Side-chain replacements in a nanobody against a Synechococcus DUF3764 protein

The target, a DUF3764 domain-containing protein from an unclassified Synechococcus (possibly just one domain of it): MSVLVMTVTTVITLKINVPFSEWVKSFDSDLGAQRHAEFGIKPLYRGVSKADRSKIVVIHQAPEGAADAFIQKYGEWISSHGVDLSTAEVGEWLEE

The starting nanobody: EVQLVESGGGLVQAGGSLRLSCVASGITSGLYFMAWYRQPPGNERDWVATIVGDETYYADSVKGRFTVSRDNAKNTLYLQMNSLEPEDTATYYCWDKRNRIWGQGTLVTVSS

Folding the sequences together gives this model.
Amino acid sequence: MSVLVMTVTTVITLKINVPFSEWVKSFDSDLGAQRHAEFGIKPLYRGVSKADRSKIVVIHQAPEGAADAFIQKYGEWISSHGVDLSTAEVGEWLEE
Amino acid sequence: EVQLVESGGGLVQAGGSLRLSCVASGITSGLYFMAWYRQPPGNERDWVATIVGDETYYADSVKGRFTVSRDNAKNTLYLQMNSLEPEDTATYYCWDKRNRIWGQGTLVTVSS
């Protein structure tokens, strides 16, 4: 019997200090894919705000708490791609 | 109390195979979110594989050679290691990511 719902949709908004196209190269890198896989994170979407080109959104499907653990372990790497982690807002959503 | 006990390590020649086991006790809900890590002598602990429910993920260095699996009836996580290379020499640890618990480790030595 599986434990209660373990997989959530995670929505993360962040500010970046580099162009979105430059951040995307780092986010889509092979190293990024490996680090997401370590935490069972499946990236679903990455986008930039039409109104504010410095604001991005990332959407994952992942185990509960995986996004926070990923940020805790790899925060320095995330910041090296121009992300201001102090602006991070993380929400976990259930699909029904 | 949750405990993880790894076994199955040993000395094997390059090209050989081993299967590691990680037996969990005290877990009532199964091994939903588990991983294998390894620590080569004198180095940091490296990620090897992750299992989440029925989905598996592997570090690039082991893809196609290693397979993680789970037997919930035995509360056991497995790591099948094939085509072993000397760089696979390490102490292998299982990790319960939900409970944040490490096992004691099992040493794998691959001779050339």

The site combines a helical stretch of the target (Gln34, Ala37, Glu38, Phe39), the adjoining Gly40 and Lys42, Pro63, and the N-terminal segment. The binder's framework residues Tyr37, Trp47 and Asp60 meet the helix, and Thr50 in CDR2 hydrogen-bonds to the backbone of target Glu38. Binder Phe33 rests against target Phe39 and Pro63, while binder Glu55 forms a salt bridge with target Lys42.

Numbering runs sequentially along each chain, without an antibody scheme. All structures and effects here are computed, with predicted complexes judged at their interface, and nothing is measured. Each mutant is compared with the working design, meaning the best so far, and every replacement is in the binder.

1. Ser29Arg + Thr50Val gives a far poorer predicted binder, with no reliable binding pose. Ser29 in CDR1 has no steady contact to lose, whereas Thr50 bonds to the backbone of target Glu38. Valine has threonine's shape without its hydroxyl, which may explain the result, although the arginine could also contribute.

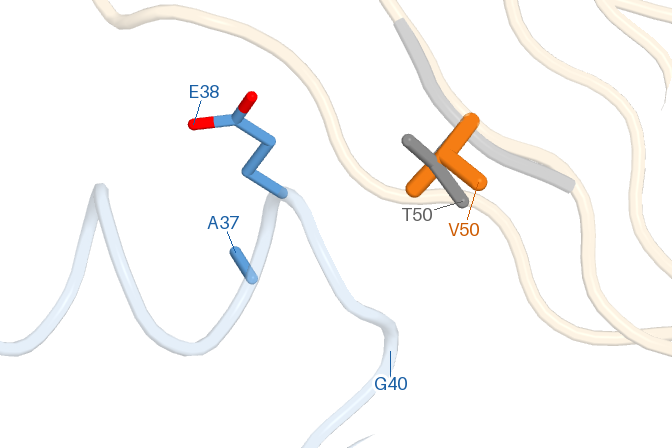
Thr50Val overlaid on the earlier pose near target Ala37, Glu38 and Gly40, with the old side chain gray, the new one orange and the target blue. Dashes in these pictures mark polar contacts in a single prediction; some don't hold up in repeat predictions, and the text doesn't count them.

2. Tyr32Phe + Arg98Leu is predicted to bind much more weakly. Tyr32 in CDR1 and Arg98 in CDR3 both lie against target Met6, and Tyr32 hydrogen-bonds to target Thr7. Their nonpolar successors touch target Val5 instead, and binder Tyr58 loses its backbone bond to target Gln34. The cost cannot be assigned to either replacement alone.

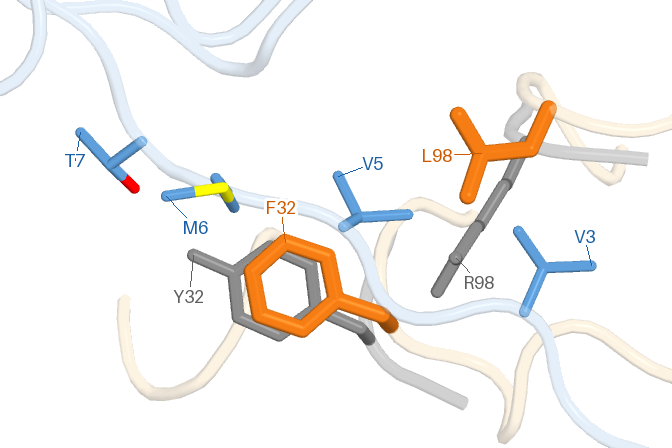
Tyr32Phe + Arg98Leu beside target Val3, Val5, Met6 and Thr7.

3. With Thr50Val + Glu55Met, predicted binding is far weaker, and no dependable pose emerges. These CDR2 replacements remove both the hydroxyl that bonds to target Glu38 and the charge that pairs with target Lys42. Val50 is shared with the first mutant, which makes it the likelier cause.

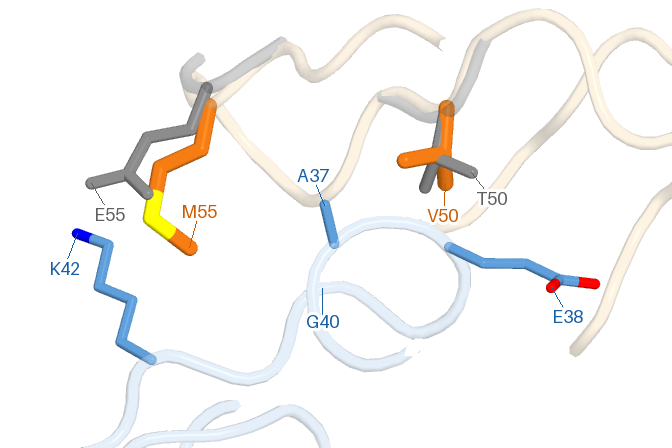
Thr50Val + Glu55Met overlaid on the earlier pose, with target Ala37, Glu38, Gly40 and Lys42.

4. Ser29Trp + Tyr58Arg is a much poorer predicted binder, and the model cannot place it with confidence. Ser29 has no regular partner, and Tyr58 in CDR2 bonds to target Gln34 through backbone atoms that arginine also has. The old contacts therefore offer no explanation.

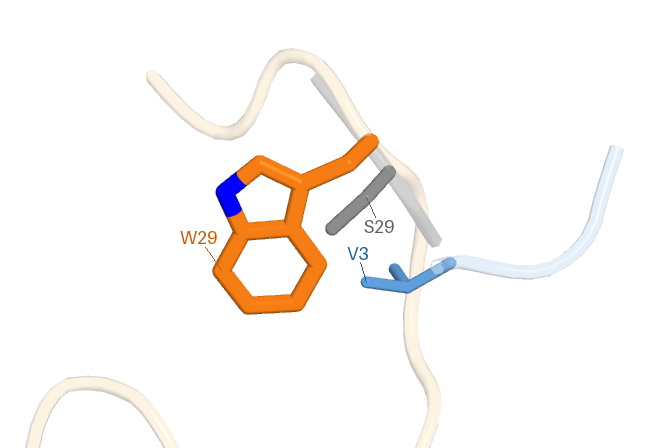
Ser29Trp overlaid on the earlier pose near target Val3.

5. Tyr32Thr + Lys97Phe is predicted to bind far more tightly and becomes the working design. Lys97 in CDR3 only grazes target Glu38 and Phe39, whereas Phe97 packs against Phe39, plausibly because an aromatic ring suits that nonpolar neighbor better than a charged chain does. Thr32 gives up the tyrosine's contacts with target Met6 and Thr7 and touches Val3.

Binder Phe33, Thr50 and Val52 also gain packing on target Ala66, Glu38 and Val5 respectively, while Tyr58 loses its backbone bond. The gain belongs to the pair of replacements.

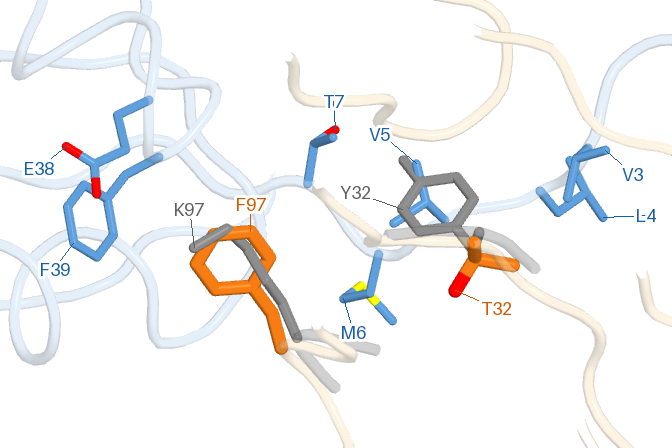
Tyr32Thr + Lys97Phe with target Val3 through Thr7, Glu38 and Phe39.

6. Thr32Asp + Glu55Asp leaves predicted binding about the same, so it is not kept. Asp32 still touches target Val3 and adds Val5. Asp55, though shorter than glutamate, maintains the salt bridge to target Lys42.

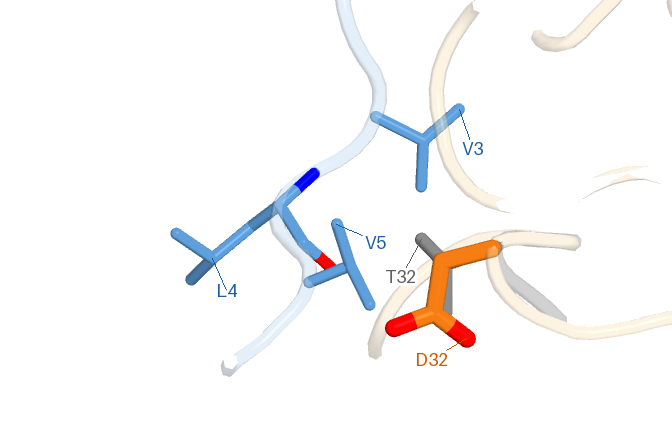
Thr32Asp beside target Val3, Leu4 and Val5.

7. Val52Ile + Asp54Asn makes a far poorer predicted binder. In CDR2, Ile52 keeps valine's contacts with target Val5 and Pro63 and reaches Gly40. Asn54 loses the aspartate's hydrogen bond and packing with target Ser2, and binder Asp60 drops a hydrogen bond to target Gln34. The larger isoleucine may crowd a snug spot, but its effect is not isolated.

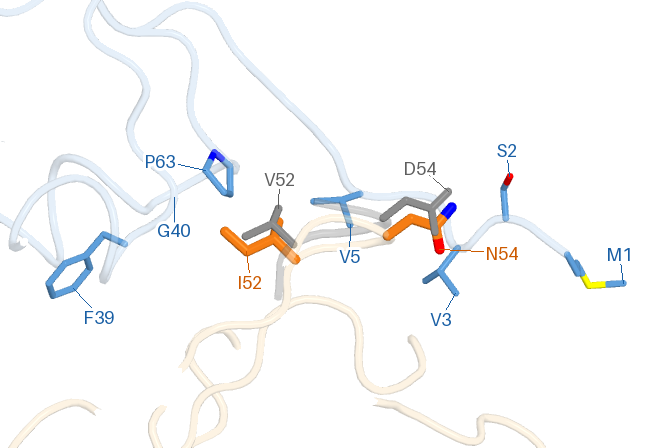
Val52Ile + Asp54Asn with target Ser2, Val5, Gly40, Pro63 and their neighbors.

8. Thr50Ser + Tyr57Pro is predicted to bind more weakly. Ser50 preserves the bond to the backbone of target Glu38 but, lacking threonine's methyl group, no longer packs on that residue. Pro57 in CDR2 keeps target Ala37 and loses Gly40. Binder Val52 shifts from target Val5 to Gly40, and Asp60 loses its hydrogen bonds to target Gln34. Thinner packing and proline's constrained backbone could both matter.

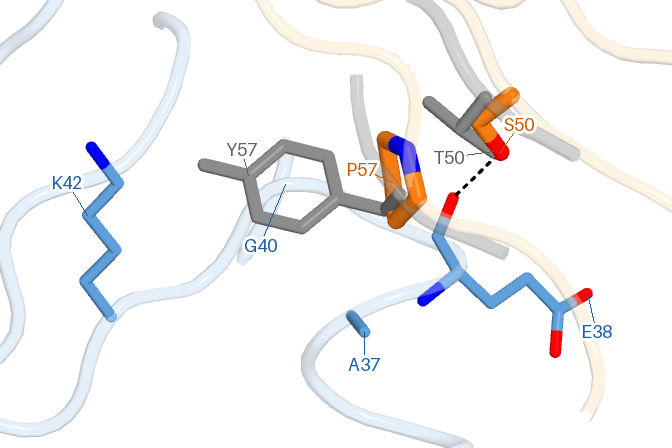
Thr50Ser + Tyr57Pro with target Ala37, Glu38, Gly40 and Lys42.

9. For Phe33Gly + Tyr57Trp, the prediction is much weaker binding. Phe33 in CDR1 spans target Phe39, Pro63 and Ala66, while glycine scarcely reaches Pro63. Trp57 extends its packing to target Lys42, and binder Arg98 gains a salt bridge with target Glu64, but binder Trp47 loses target Gln34 and contacts near the N-terminus shift. Emptying the space filled by Phe33 is the most plausible cost.

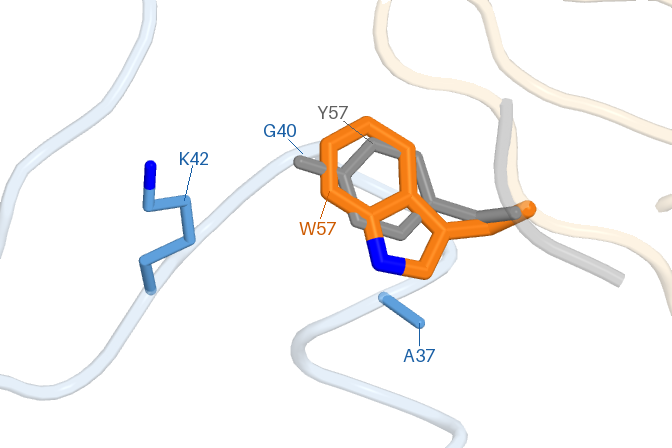
Tyr57Trp beside target Ala37, Gly40 and Lys42.

10. Thr32Asp + Tyr58Phe is neither a better nor a poorer predicted binder. Position 32 trades target Val3 for Val5, and either ring at 58 only brushes target Gln34. The Tyr58 hydroxyl appears to contribute little.

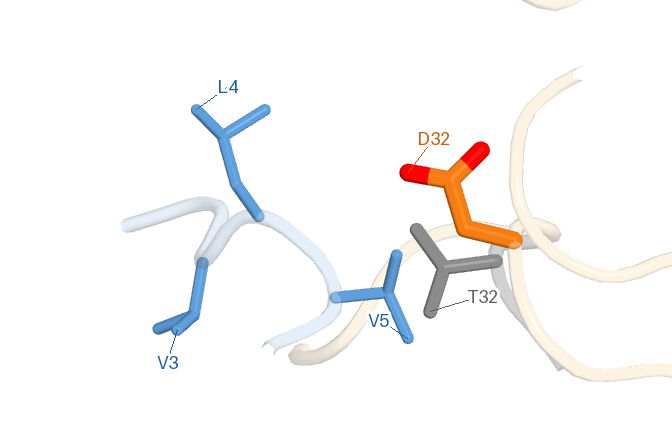
Thr32Asp near target Val3, Leu4 and Val5.

11. Asp54Met + Ala59Ile is predicted to bind about as tightly as the working design. Met54 gives up target Ser2. Ile59 in CDR2 packs on target Gln34, which alanine hardly reaches, while binder Asp60 loses its hold there. One contact may be substituting for another. The Ser2 bond looks dispensable, which shifts suspicion toward Ile52 in mutant 7.

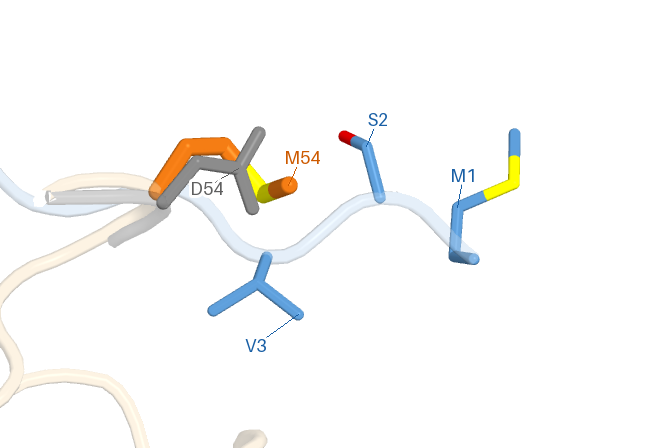
Asp54Met beside target Met1, Ser2 and Val3.

12. Gly53Arg + Ala59Val brings no real change in predicted binding. Gly53 in CDR2 is barely in contact, whereas arginine packs on target Leu4 and Val5 and bonds to the Val5 backbone. Val59 packs on target Gln34. Binder Thr32, Phe33 and Arg98 also engage Val5, but Val52 loses it, Thr32 leaves target Val3, and Asp60 loses its backbone bond. Extra contact with the N-terminal segment seems to earn little.

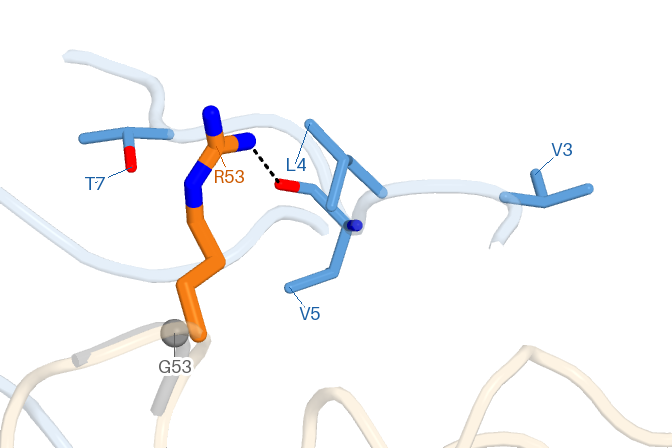
Gly53Arg with target Val3, Leu4, Val5 and Thr7.

13. Phe33Trp + Tyr57Phe is a better predicted binder and takes over as the working design. Trp33 keeps the packing on target Pro63 and Ala66 and exchanges packing on Phe39 for a hydrogen bond to its backbone. The indole NH offers a donor that phenylalanine lacks. Phe57 retains target Ala37 and Gly40 and adds Lys42, against which binder Glu55 now packs too. Either ring, or both, could account for the gain.

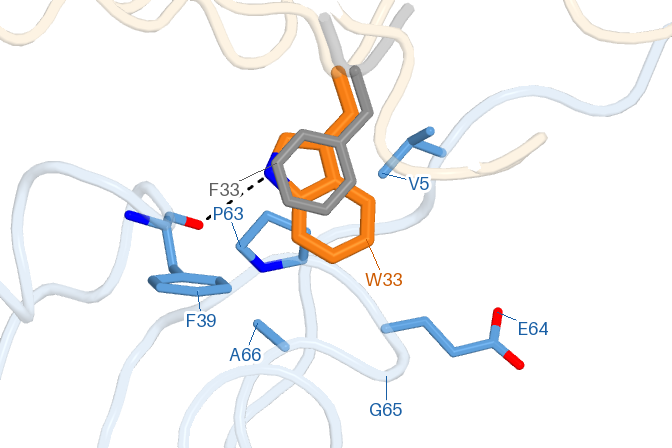
Phe33Trp with target Val5, Phe39 and Pro63 through Ala66.

14. With Thr32Tyr + Arg98Val, predicted binding holds level. Tyr32 keeps the contact that threonine now makes with target Val5 and recovers Met6 and the Thr7 hydrogen bond. Val98 swaps arginine's bond to the backbone of target Glu64 for packing on Val5. That tyrosine can return suggests Phe97 drove the gain in mutant 5, though the background now differs.

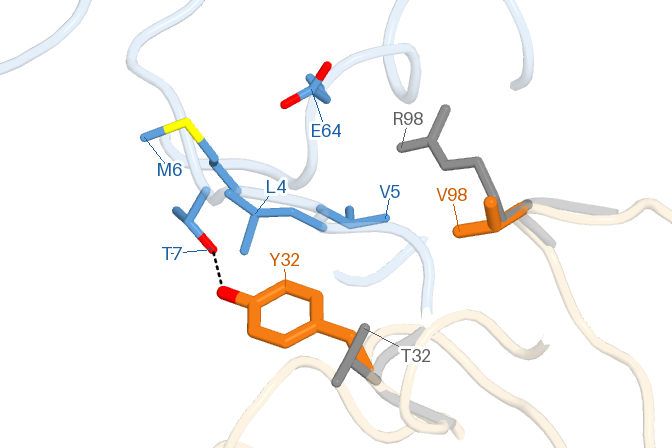
Thr32Tyr + Arg98Val with target Leu4 through Thr7 and Glu64.

15. Trp33Tyr + Ala59Pro is an equally good predicted binder, give or take. Tyr33 also bonds to the backbone of target Phe39, and it packs on Phe39 and Pro63 while losing Ala66. Pro59 packs on target Gln34 as binder Asp60 loses its hydrogen bonds there, and Glu55 packs less on target Lys42. Either donor-bearing ring seems to serve at 33.

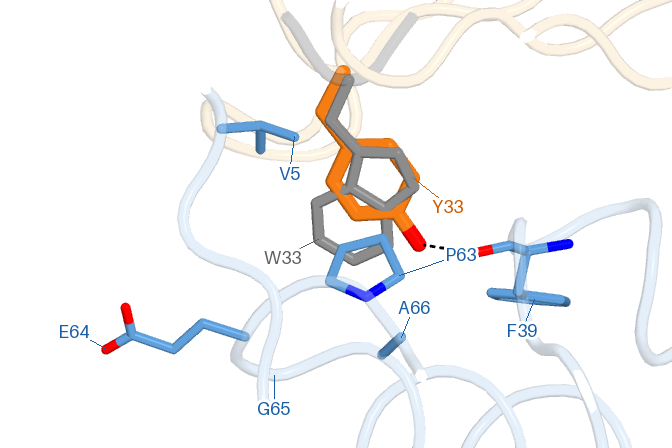
Trp33Tyr with target Val5, Phe39 and Pro63 through Ala66.

16. Glu55Ile + Arg98Tyr is predicted to bind much as before. Ile55 loses the salt bridge and just skims target Lys42, while Tyr98 loses the bond to target Glu64 and makes only glancing contact. Both polar links appear optional, perhaps because water competes for them. This also points toward Val50 as the trouble in mutant 3.

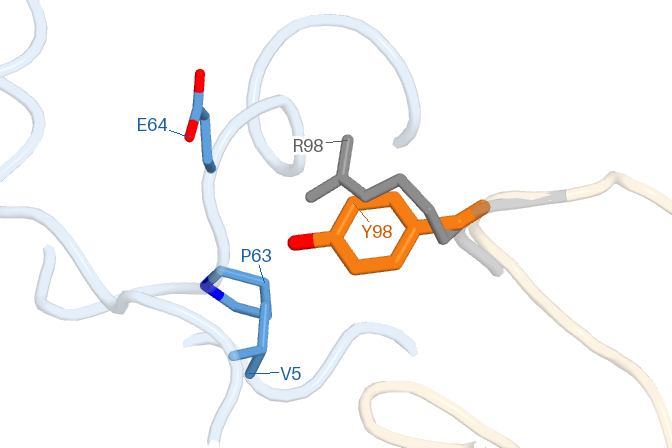
Arg98Tyr near target Val5, Pro63 and Glu64.

17. Thr50Ala + Tyr58His is a far poorer predicted binder and adopts a different pose. Ala50 loses both the hydrogen bond and the packing with target Glu38, touching Ala37 instead. His58 stays as marginal to target Gln34 as the tyrosine. The missing hydroxyl is again the likely cause, although histidine may play a part.

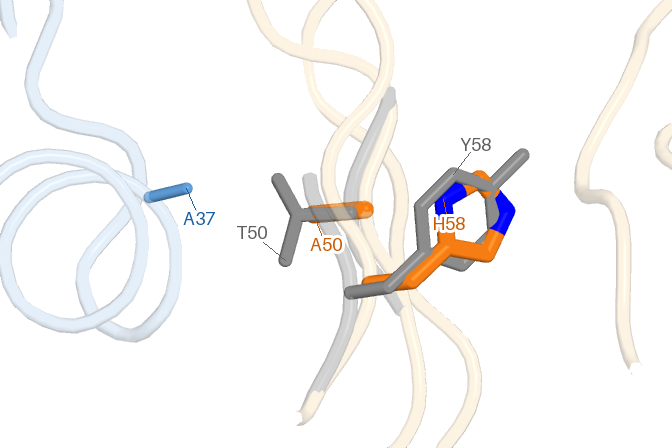
Thr50Ala + Tyr58His near target Ala37, with the old binder overlaid on the new pose.

The best design overall is mutant 13, carrying Tyr32Thr + Phe33Trp + Tyr57Phe + Lys97Phe. It is predicted to bind far more tightly than the start, with a confidently modelled interface.

Its sequence: EVQLVESGGGLVQAGGSLRLSCVASGITSGLTWMAWYRQPPGNERDWVATIVGDETFYADSVKGRFTVSRDNAKNTLYLQMNSLEPEDTATYYCWDFRNRIWGQGTLVTVSS

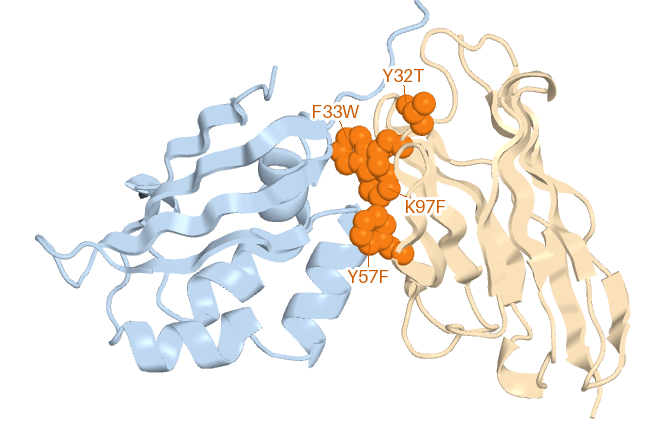
The final complex, with the target pale blue, the binder pale orange and side chains that differ from the start as orange spheres.

The predictions favor a binder centered on target Glu38 and Phe39. They favor threonine at binder position 50, supplying both a hydrogen bond and packing, and phenylalanine at 97 against target Phe39. Position 33 suits tryptophan or tyrosine, which can cover target Pro63 and bond to the Phe39 backbone, and phenylalanine at 57 fits along target Ala37, Gly40 and Lys42. Framework Tyr37 and Trp47 also contact the helix but are never varied.

Binder positions 32, 53, 54, 55, 59 and 98 accept quite different side chains in at least some combinations, so added salt bridges or N-terminal contacts there promise little. The predictions argue most consistently against removing the hydroxyl at 50. They also discourage glycine at 33, isoleucine at 52, proline at 57, bulky residues at 29, arginine or histidine at 58, and Phe32 together with Leu98, with the caution that each replacement is seen only alongside a second one.